Engineer: The target is UPF0102 protein HRbin19_00986, from bacteria, and the binder is a 94-residue minibinder.

Target sequence: MSKFSKRSRSVKKYNSGKTKGKIAEDIACQYLESKGYKIIKRNFRTRYGEIDIIVLSPSNVLCFVEVKSAEKNLSLPEESINQRKISKILKNAEIFISQNKEFSQLEMRFDVITIKDGKISHIENAFSESDL

Starting binder: QDVFGFSKLSPALKRHMMSSLREVLEDLEEVEEAEEAGEVGEEEEEEVRELVELALAFLRLLFANEGLNHSFLDGASLSEIIEMIREIMRELRQ

Predicted complex (target, then binder):
């Protein structure tokens, strides 16, 4: 019965980082749907990285959304880290569009949703190609 | 018509929410047991606080979307958060 003892569960007891990331994305998706967005894709992954959420706005703007929780918002460095992340997101967005050409004529936007102190903030148009 | 407006959410989002809430609930229940046993150390406190803050953000969004007051969540105990998540999960299954 207990051949597979509690050892592996004990090691995982406080490993909540993956759970926090999943619920932060779920909160962001719920927020976006409550505002009339349509979820197109979650966790779109290429060898260049991942885009957390891809949505259509109520006005048919294709939005690529990065989700940040409280852990990622604290004392983050300035533009050099942001520029590498921005470059990867832009490259992944190009790949997404190349694979889903029905969206190729839509305006694109890059948003951030932050979740801090139990509160949600949606920053539309948080960055663009000009931030490289 | 449900209490939390879940009928307006896509079925795929409901399934993802249920899966994530189940994991959060399990982690919060383990934290509750550990706190009662005096087993939560300083290193675990920040992880617990962040998990609790995410759960509260979720709850506040649900009440706000229904136009319901959510100020009572500002002082909610861990037990109260756990029970609220259980109730929400029951509603999501409808």
């Amino acid at each position: 019965m207990s051949k597979f003892s509690k050892r592996s569960r004990s090691v995982k007891k406080y490993n909540s980082g993956k759970t926090k990331g999943k619920i932060a994305e779920d909160i962001a998706c719920q927020y976006l749907e409550s505002k009339g967005y349509k979820i197109i894709k979650r966790n779109f992954r290429t060898r260049y990285g991942e885009i957390d959420i891809i949505v259509l706005s109520p006005s048919n703007v294709l939005c690529f959304v990065e989700v940040k929780s409280a852990e990622k918002n604290l004392s983050l460095p300035e533009e050099s880290i942001n520029q590498r992340k921005i470059s990867k997101i832009l490259k992944n967005a190009e790949i997404f569009i190349s694979q889903n050409k029905e969206f190729s004529q839509l305006e694109m936007r890059f948003d951030v949703i932050t979740i801090k102190d139990g509160k949600i903030s949606h920053i539309e148009n948080a960055f663009s190609e000009s931030d490289l | 018509q449900d209490v939390f407006g879940f009928s307006k959410l896509s079925p795929a989002l409901k399934r993802h929410m249920m899966s994530s809430l189940r994991e959060v609930l399990e982690d919060l229940e383990e934290v509750e047991e550990a706190e009662e046993a005096g087993e939560v150390g300083e290193e675990e406190e920040e992880e617990v606080r962040e998990l609790v803050e995410l759960a509260l953000a979720f709850l506040r969004l649900l009440f706000a979307n229904e136009g319901l007051n959510h100020s009572f969540l500002d002082g909610a105990s861990l037990s109260e958060i756990i029970e609220m998540i259980r109730e929400i999960m029951r509603e999501l299954r409808q």

How does it sit?

Analyst: All structures and binding outcomes here come from computation, not measurement. The binder mainly uses its first two helices. On helix 2, Leu54, Phe58 and Leu61 cover a largely hydrophobic target surface including Ile23, Ile27 and Ile120. Helix 1 adds polar contacts with the target's Lys22 and Asp26, while binder Ser10, in the preceding loop, hydrogen-bonds to target Glu33.

Engineer: The first step mutates the binder with Ser10Asn/Glu23Tyr. What happens?

Analyst: Predicted affinity is about the same, so the starting design stays. Asn10 loses the hydrogen bonds to target Glu33, and on helix 1 Tyr23 rests against target Lys22 where glutamate formed a salt bridge. Either those polar contacts matter little here, or new packing offsets their loss.

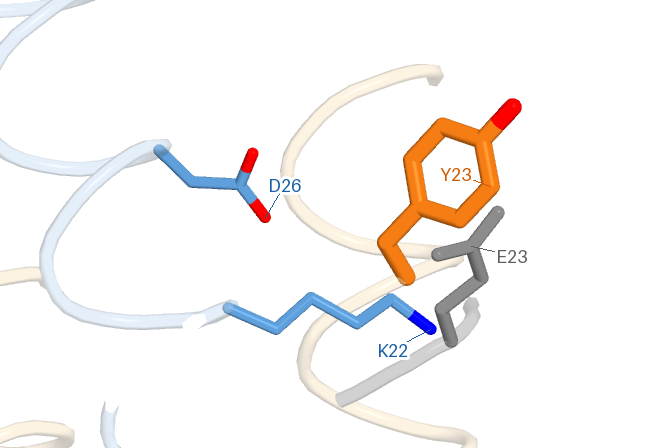
Glu23Tyr near target Lys22 and Asp26, with the old side chain gray, the new one orange and target residues blue. Here and below, any dashes link polar atoms that lie close in one sampled model; the text follows the consensus of the predictions, so the two can differ.

Engineer: What about Leu9Glu/Glu44Arg/Leu54His?

Analyst: The modelled interaction gets weaker, with no reliable pose. Leu54 had nestled against the target's Ile23, Ala24, Ile27 and Ile115, which probably suit polar histidine poorly. Glu9 could also repel target Glu33, so the cause is uncertain.

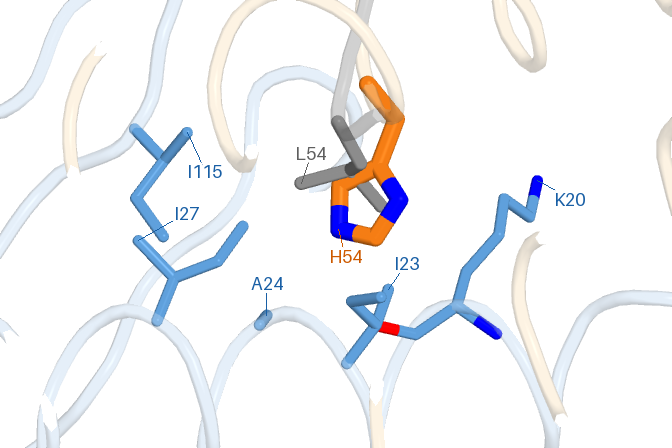
Leu54His overlaid on the earlier pose, by target Lys20, Ile23, Ala24, Ile27 and Ile115.

Engineer: And Leu56Arg/Leu61Ile, both on helix 2?

Analyst: That is predicted to improve binding greatly, and it becomes the best design so far. The binder shifts, and position 61 trades the target's Gln30 and Tyr31 for Ile27 and Gly118, keeping Ile120. Isoleucine branches close to the backbone, which may fit this nonpolar spot better. Arg56 has no lasting target contact, though an indirect contribution is possible.

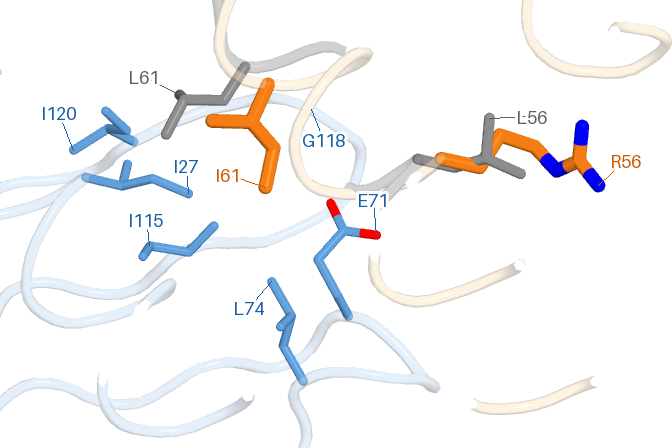
Leu61Ile and Leu56Arg, with target Ile27, Gly118 and Ile120 among the residues drawn.

Engineer: How does Leu13Glu/Glu44Gln/Ile61Leu compare with that?

Analyst: Predicted affinity is lower, so it is dropped. On helix 1, Glu13 gives up leucine's packing against the target's Cys29, Gln30 and Glu33, plausibly because a carboxylate is unwelcome beside Glu33. Leu61 returns to target Gln30 and Tyr31, and Gln44 makes no stable contact. Changes at both 13 and 61 could contribute.

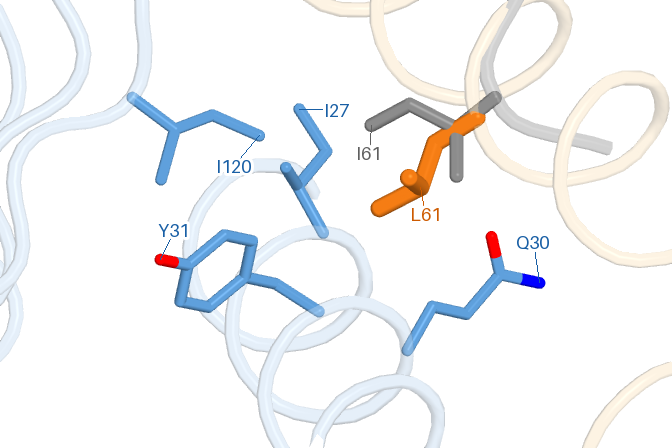
Ile61Leu beside target Ile27, Gln30, Tyr31 and Ile120.

Engineer: What do His16Ser/Glu23Asp/Asp27Phe do on helix 1?

Analyst: The modelled interaction gets stronger, and all three are carried forward. Histidine only leaned on target Arg42, whereas Ser16 hydrogen-bonds to the target's Lys22, Asp26 and Arg42. A small polar residue seems to fit among those charges. Phe27 finds a hydrophobic partner in target Val11, while Asp23 loses the salt bridge to Lys22. The gain belongs to the set.

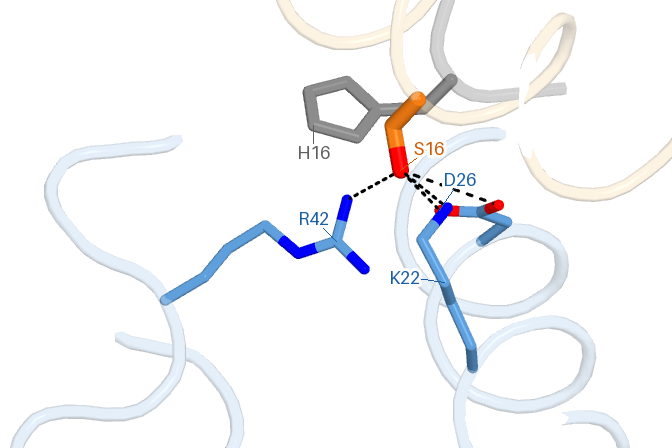
His16Ser among target Lys22, Asp26 and Arg42.

Engineer: Next comes Leu9Tyr/Glu33Tyr.

Analyst: Predicted affinity is higher, making this the best design so far. Loop residue Leu9 touched only target Gln30. Tyr9 hydrogen-bonds to it and extends across the target's Glu33 and Ser34, offering this polar surface both a broad ring and a hydroxyl. The binder's Tyr33 has no settled contact, so Tyr9 is the likelier contributor.

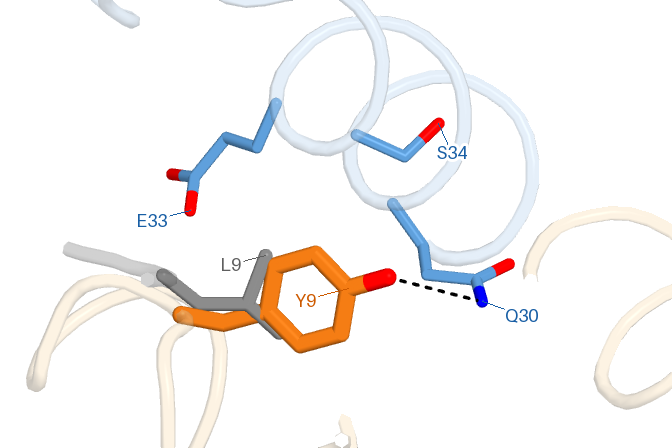
Leu9Tyr with target Gln30, Glu33 and Ser34.

Engineer: What comes of Val24Trp/Phe58Gln/Ile61Gln?

Analyst: It is predicted to impair binding severely, and no dependable pose emerges. Phe58 and Ile61 had covered the target's Ile23, Ile27 and Ile120, and glutamines are probably too polar for that job. Tryptophan may also crowd target Tyr14, where Val24 sat.

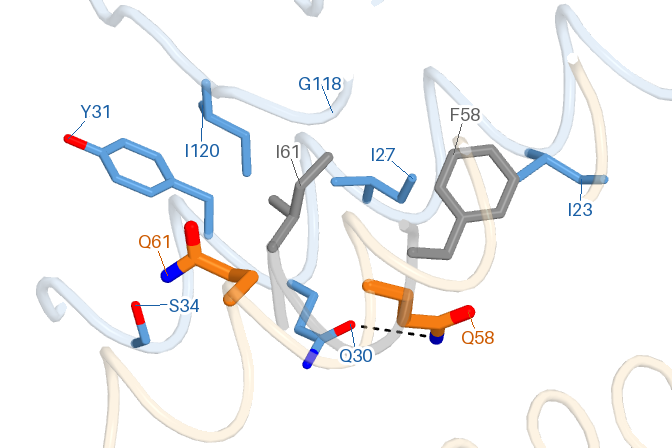
Ile61Gln and Phe58Gln, with target residues including Ile23, Ile27 and Ile120.

Engineer: And the alanines Glu26Ala/Leu62Ala/Asn65Ala?

Analyst: Predicted affinity hardly moves, and the best design so far stands. On helix 2, Leu62 and Asn65 lose their packing and hydrogen bonds with target Gln30, while Glu26 had only grazed the target. The binder shifts and gains contacts elsewhere, such as Glu47 with target Ser16, which may compensate.

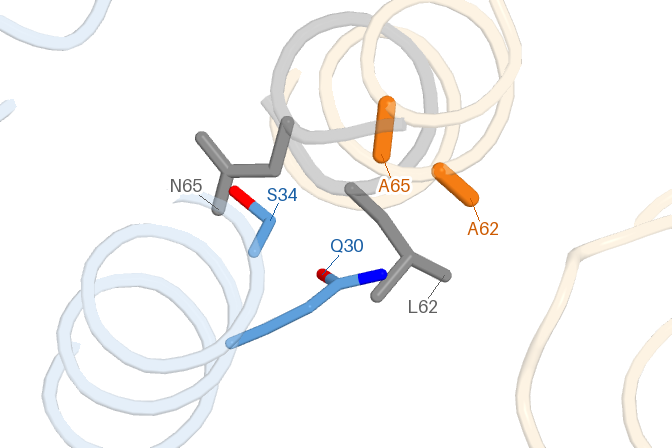
Asn65Ala and Leu62Ala near target Gln30 and Ser34.

Engineer: How does Tyr9Glu/Ala55Pro fare?

Analyst: The modelled interaction gets much weaker. Glu9 replaces tyrosine's packing and hydrogen bond with a negative charge close to target Glu33. Pro55 does contact target Tyr14, but binder Leu51 loses that contact, and proline can distort a helix. Repulsion and strain in helix 2 are both plausible.

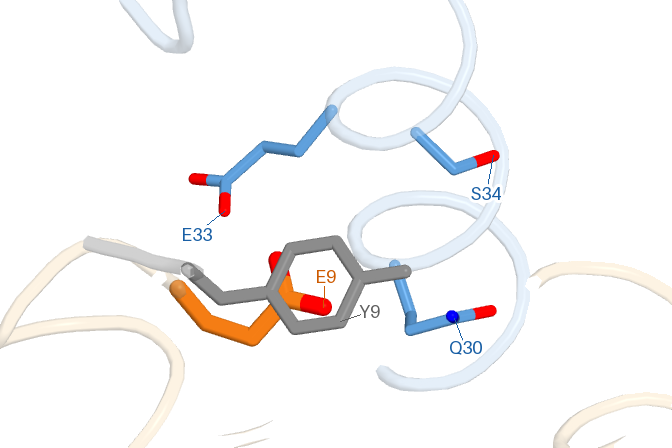
Tyr9Glu beside target Gln30, Glu33 and Ser34.

Engineer: What about Glu30Asp/Arg49Glu/Met84Ile?

Analyst: These are predicted to improve binding, and the design moves on with them. On helix 1, Glu30 hydrogen-bonded to the target's Ser8 and Ser10. The shorter Asp30 keeps the Ser10 bond and lies against target Phe4, perhaps allowing a closer fit. Positions 49 and 84 make no consistent target contact before or after, so the contacts cannot explain any part they play.

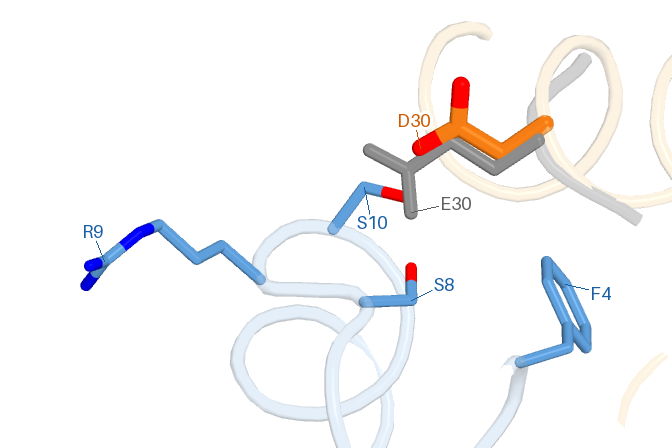
Glu30Asp with target Phe4, Ser8, Arg9 and Ser10.

Engineer: And Glu44Asp/Glu66Arg?

Analyst: Predicted affinity is far lower. From helix 2, Glu44 hydrogen-bonded to the target's Ser2 and Ser5 and lay against Phe4. Asp44 keeps none of this, possibly because it is too short to reach. Glu66 only brushed the target and Arg66 finds no partner. The binder shifts, also losing Tyr9's contacts with target Glu33 and Ser34.

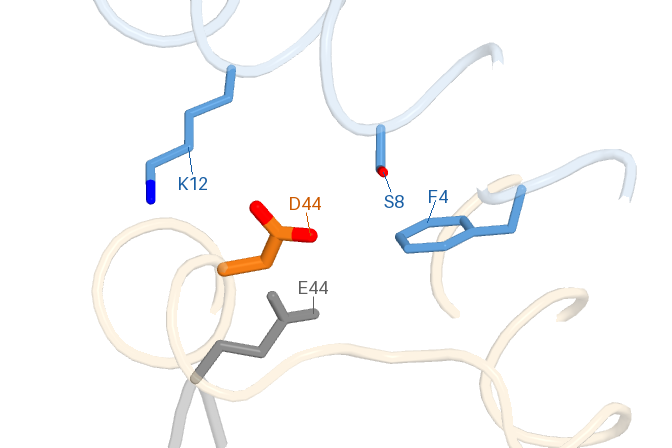
Glu44Asp with target Phe4, Ser8 and Lys12.

Engineer: What follows from Phe27Leu/Val40Ser/Phe58Ile?

Analyst: The modelled interaction gets weaker. Leu27 keeps target Tyr14 but exchanges Val11 for Ser10, Ile58 keeps target Ile23 but loses Ile27, and Ser40, in a loop, leaves target Phe4. Each mutation removes hydrophobic surface, which may loosen the fit.

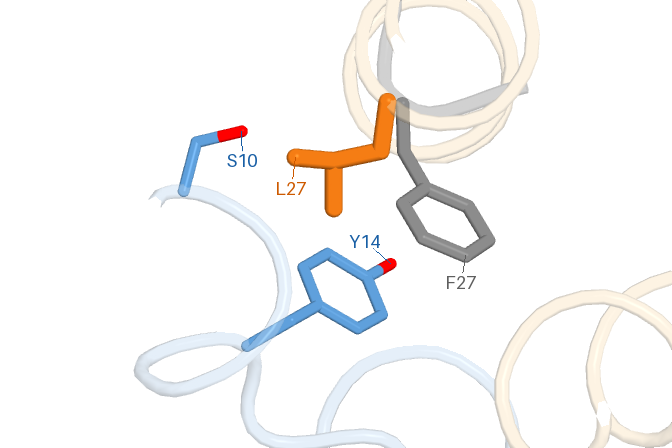
Phe27Leu near target Ser10 and Tyr14.

Engineer: How about Val40Thr/Ile61Phe?

Analyst: That is predicted to impair binding sharply. Thr40 loses target Phe4, as serine did. Phe61 leaves the target's Ile27, Gly118 and Lys119 for Gln30 and Tyr31, where leucine also sat. This suggests that shape matters at 61 as well as hydrophobicity, though the added polarity at 40 may share the cost.

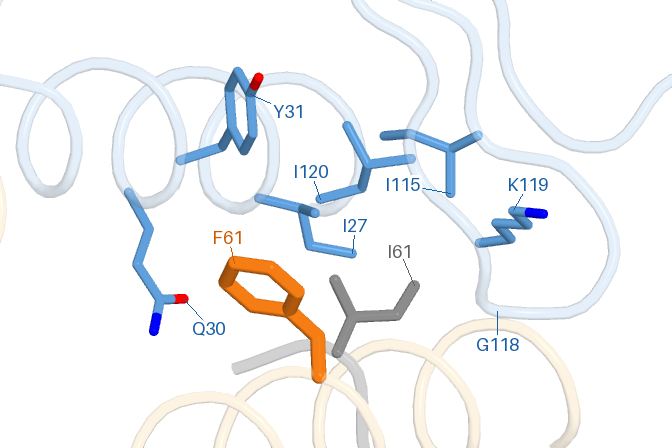
Ile61Phe, with target Ile27, Gln30, Tyr31, Gly118 and Ile120 among the residues drawn.

Engineer: The next step is Leu13Phe/Asp30Ser/Leu51Ala.

Analyst: Predicted affinity falls steeply, and the pose becomes unreliable. Phe13 may be too bulky for leucine's place against the target's Cys29, Gln30 and Glu33. Asp30 had contacted target Phe4 and Ser10, and Leu51 target Tyr14 and Asn15, so smaller residues there could leave gaps. These effects cannot be separated.

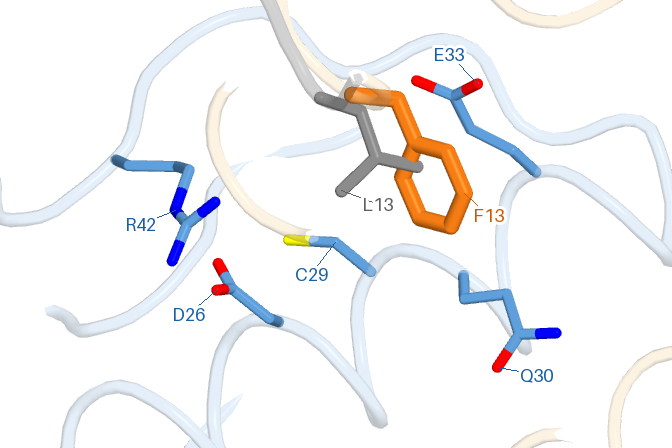
Leu13Phe overlaid on the earlier pose, near target Cys29, Gln30 and Glu33.

Engineer: What does Tyr9Phe/Ser16Arg/Met17Leu do?

Analyst: The modelled interaction gets far weaker, and the binder sits differently. Arg16 forms a salt bridge with target Glu33 but abandons serine's hydrogen bonds. A long, positive side chain probably fits badly between the target's Lys22 and Arg42. Phe9 loses tyrosine's contacts, and Leu17 only skims target Gln30, where methionine lay on Asp26.

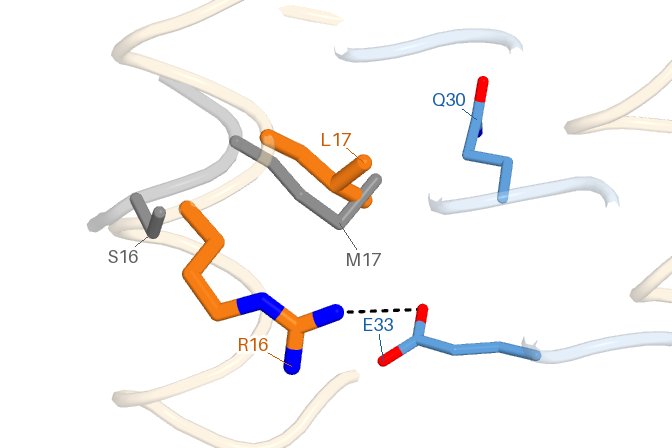
Ser16Arg and Met17Leu with target Gln30 and Glu33.

Engineer: And Tyr9Val/Ser10Tyr/Ser16Ala?

Analyst: Predicted affinity is much lower, with no trustworthy pose. Alanine lacks Ser16's hydroxyl for bonding to the target's charged cluster, valine offers less surface than Tyr9, and Tyr10 may disturb the loop's hold on target Glu33. Any of these could be responsible.

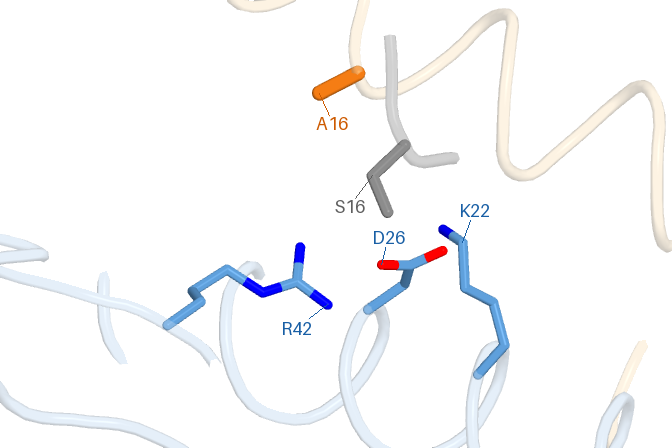
Ser16Ala by target Lys22, Asp26 and Arg42.

Engineer: Which design comes out best overall?

Analyst: The one reached with Glu30Asp/Arg49Glu/Met84Ile, which also carries Leu56Arg/Leu61Ile, His16Ser/Glu23Asp/Asp27Phe and Leu9Tyr/Glu33Tyr. Its predicted affinity is far higher than the starting design's, and its interface is modelled with confidence.

Final binder: QDVFGFSKYSPALKRSMMSSLRDVLEFLEDVEYAEEAGEVGEEEEEEVEELVELARAFLRILFANEGLNHSFLDGASLSEIIEIIREIMRELRQ

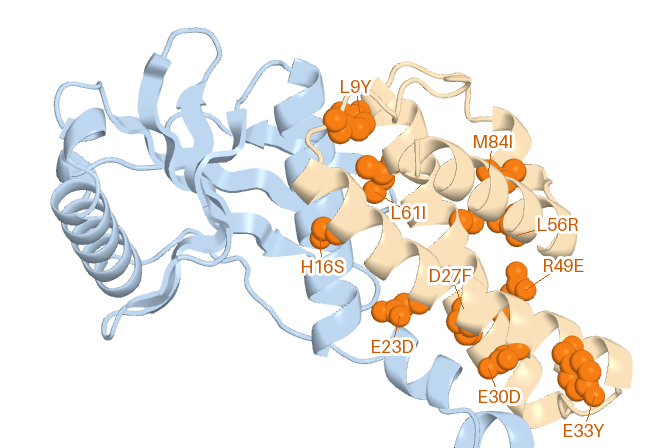
The whole final complex, with the target pale blue, the binder pale orange and side chains that differ from the start as orange spheres.

Engineer: So what does this target want from a binder?

Analyst: Mutations always came in groups, so each preference is an inference. The predictions favor hydrophobic cover for the target's Ile23, Ile27 and Ile120, from binder Phe58 and especially Ile61. Near the target's Gln30 and Glu33, they favor Tyr9 and Leu13. Its Lys22, Asp26 and Arg42 suit a small hydrogen-bonding residue, Ser16.

Toward the target's N-terminus, they favor binder Phe27 and Leu51 against Tyr14, Val40 and Asp30 against Phe4, and a full-length Glu44 reaching Ser2 and Ser5. The binder's side chains at 26, 62 and 65 appear more dispensable.

The predictions disfavor acidic residues at binder positions 9 and 13, polar replacements at 40, 54, 58 and 61, extra bulk at 13, 16 and 61, and proline within helix 2.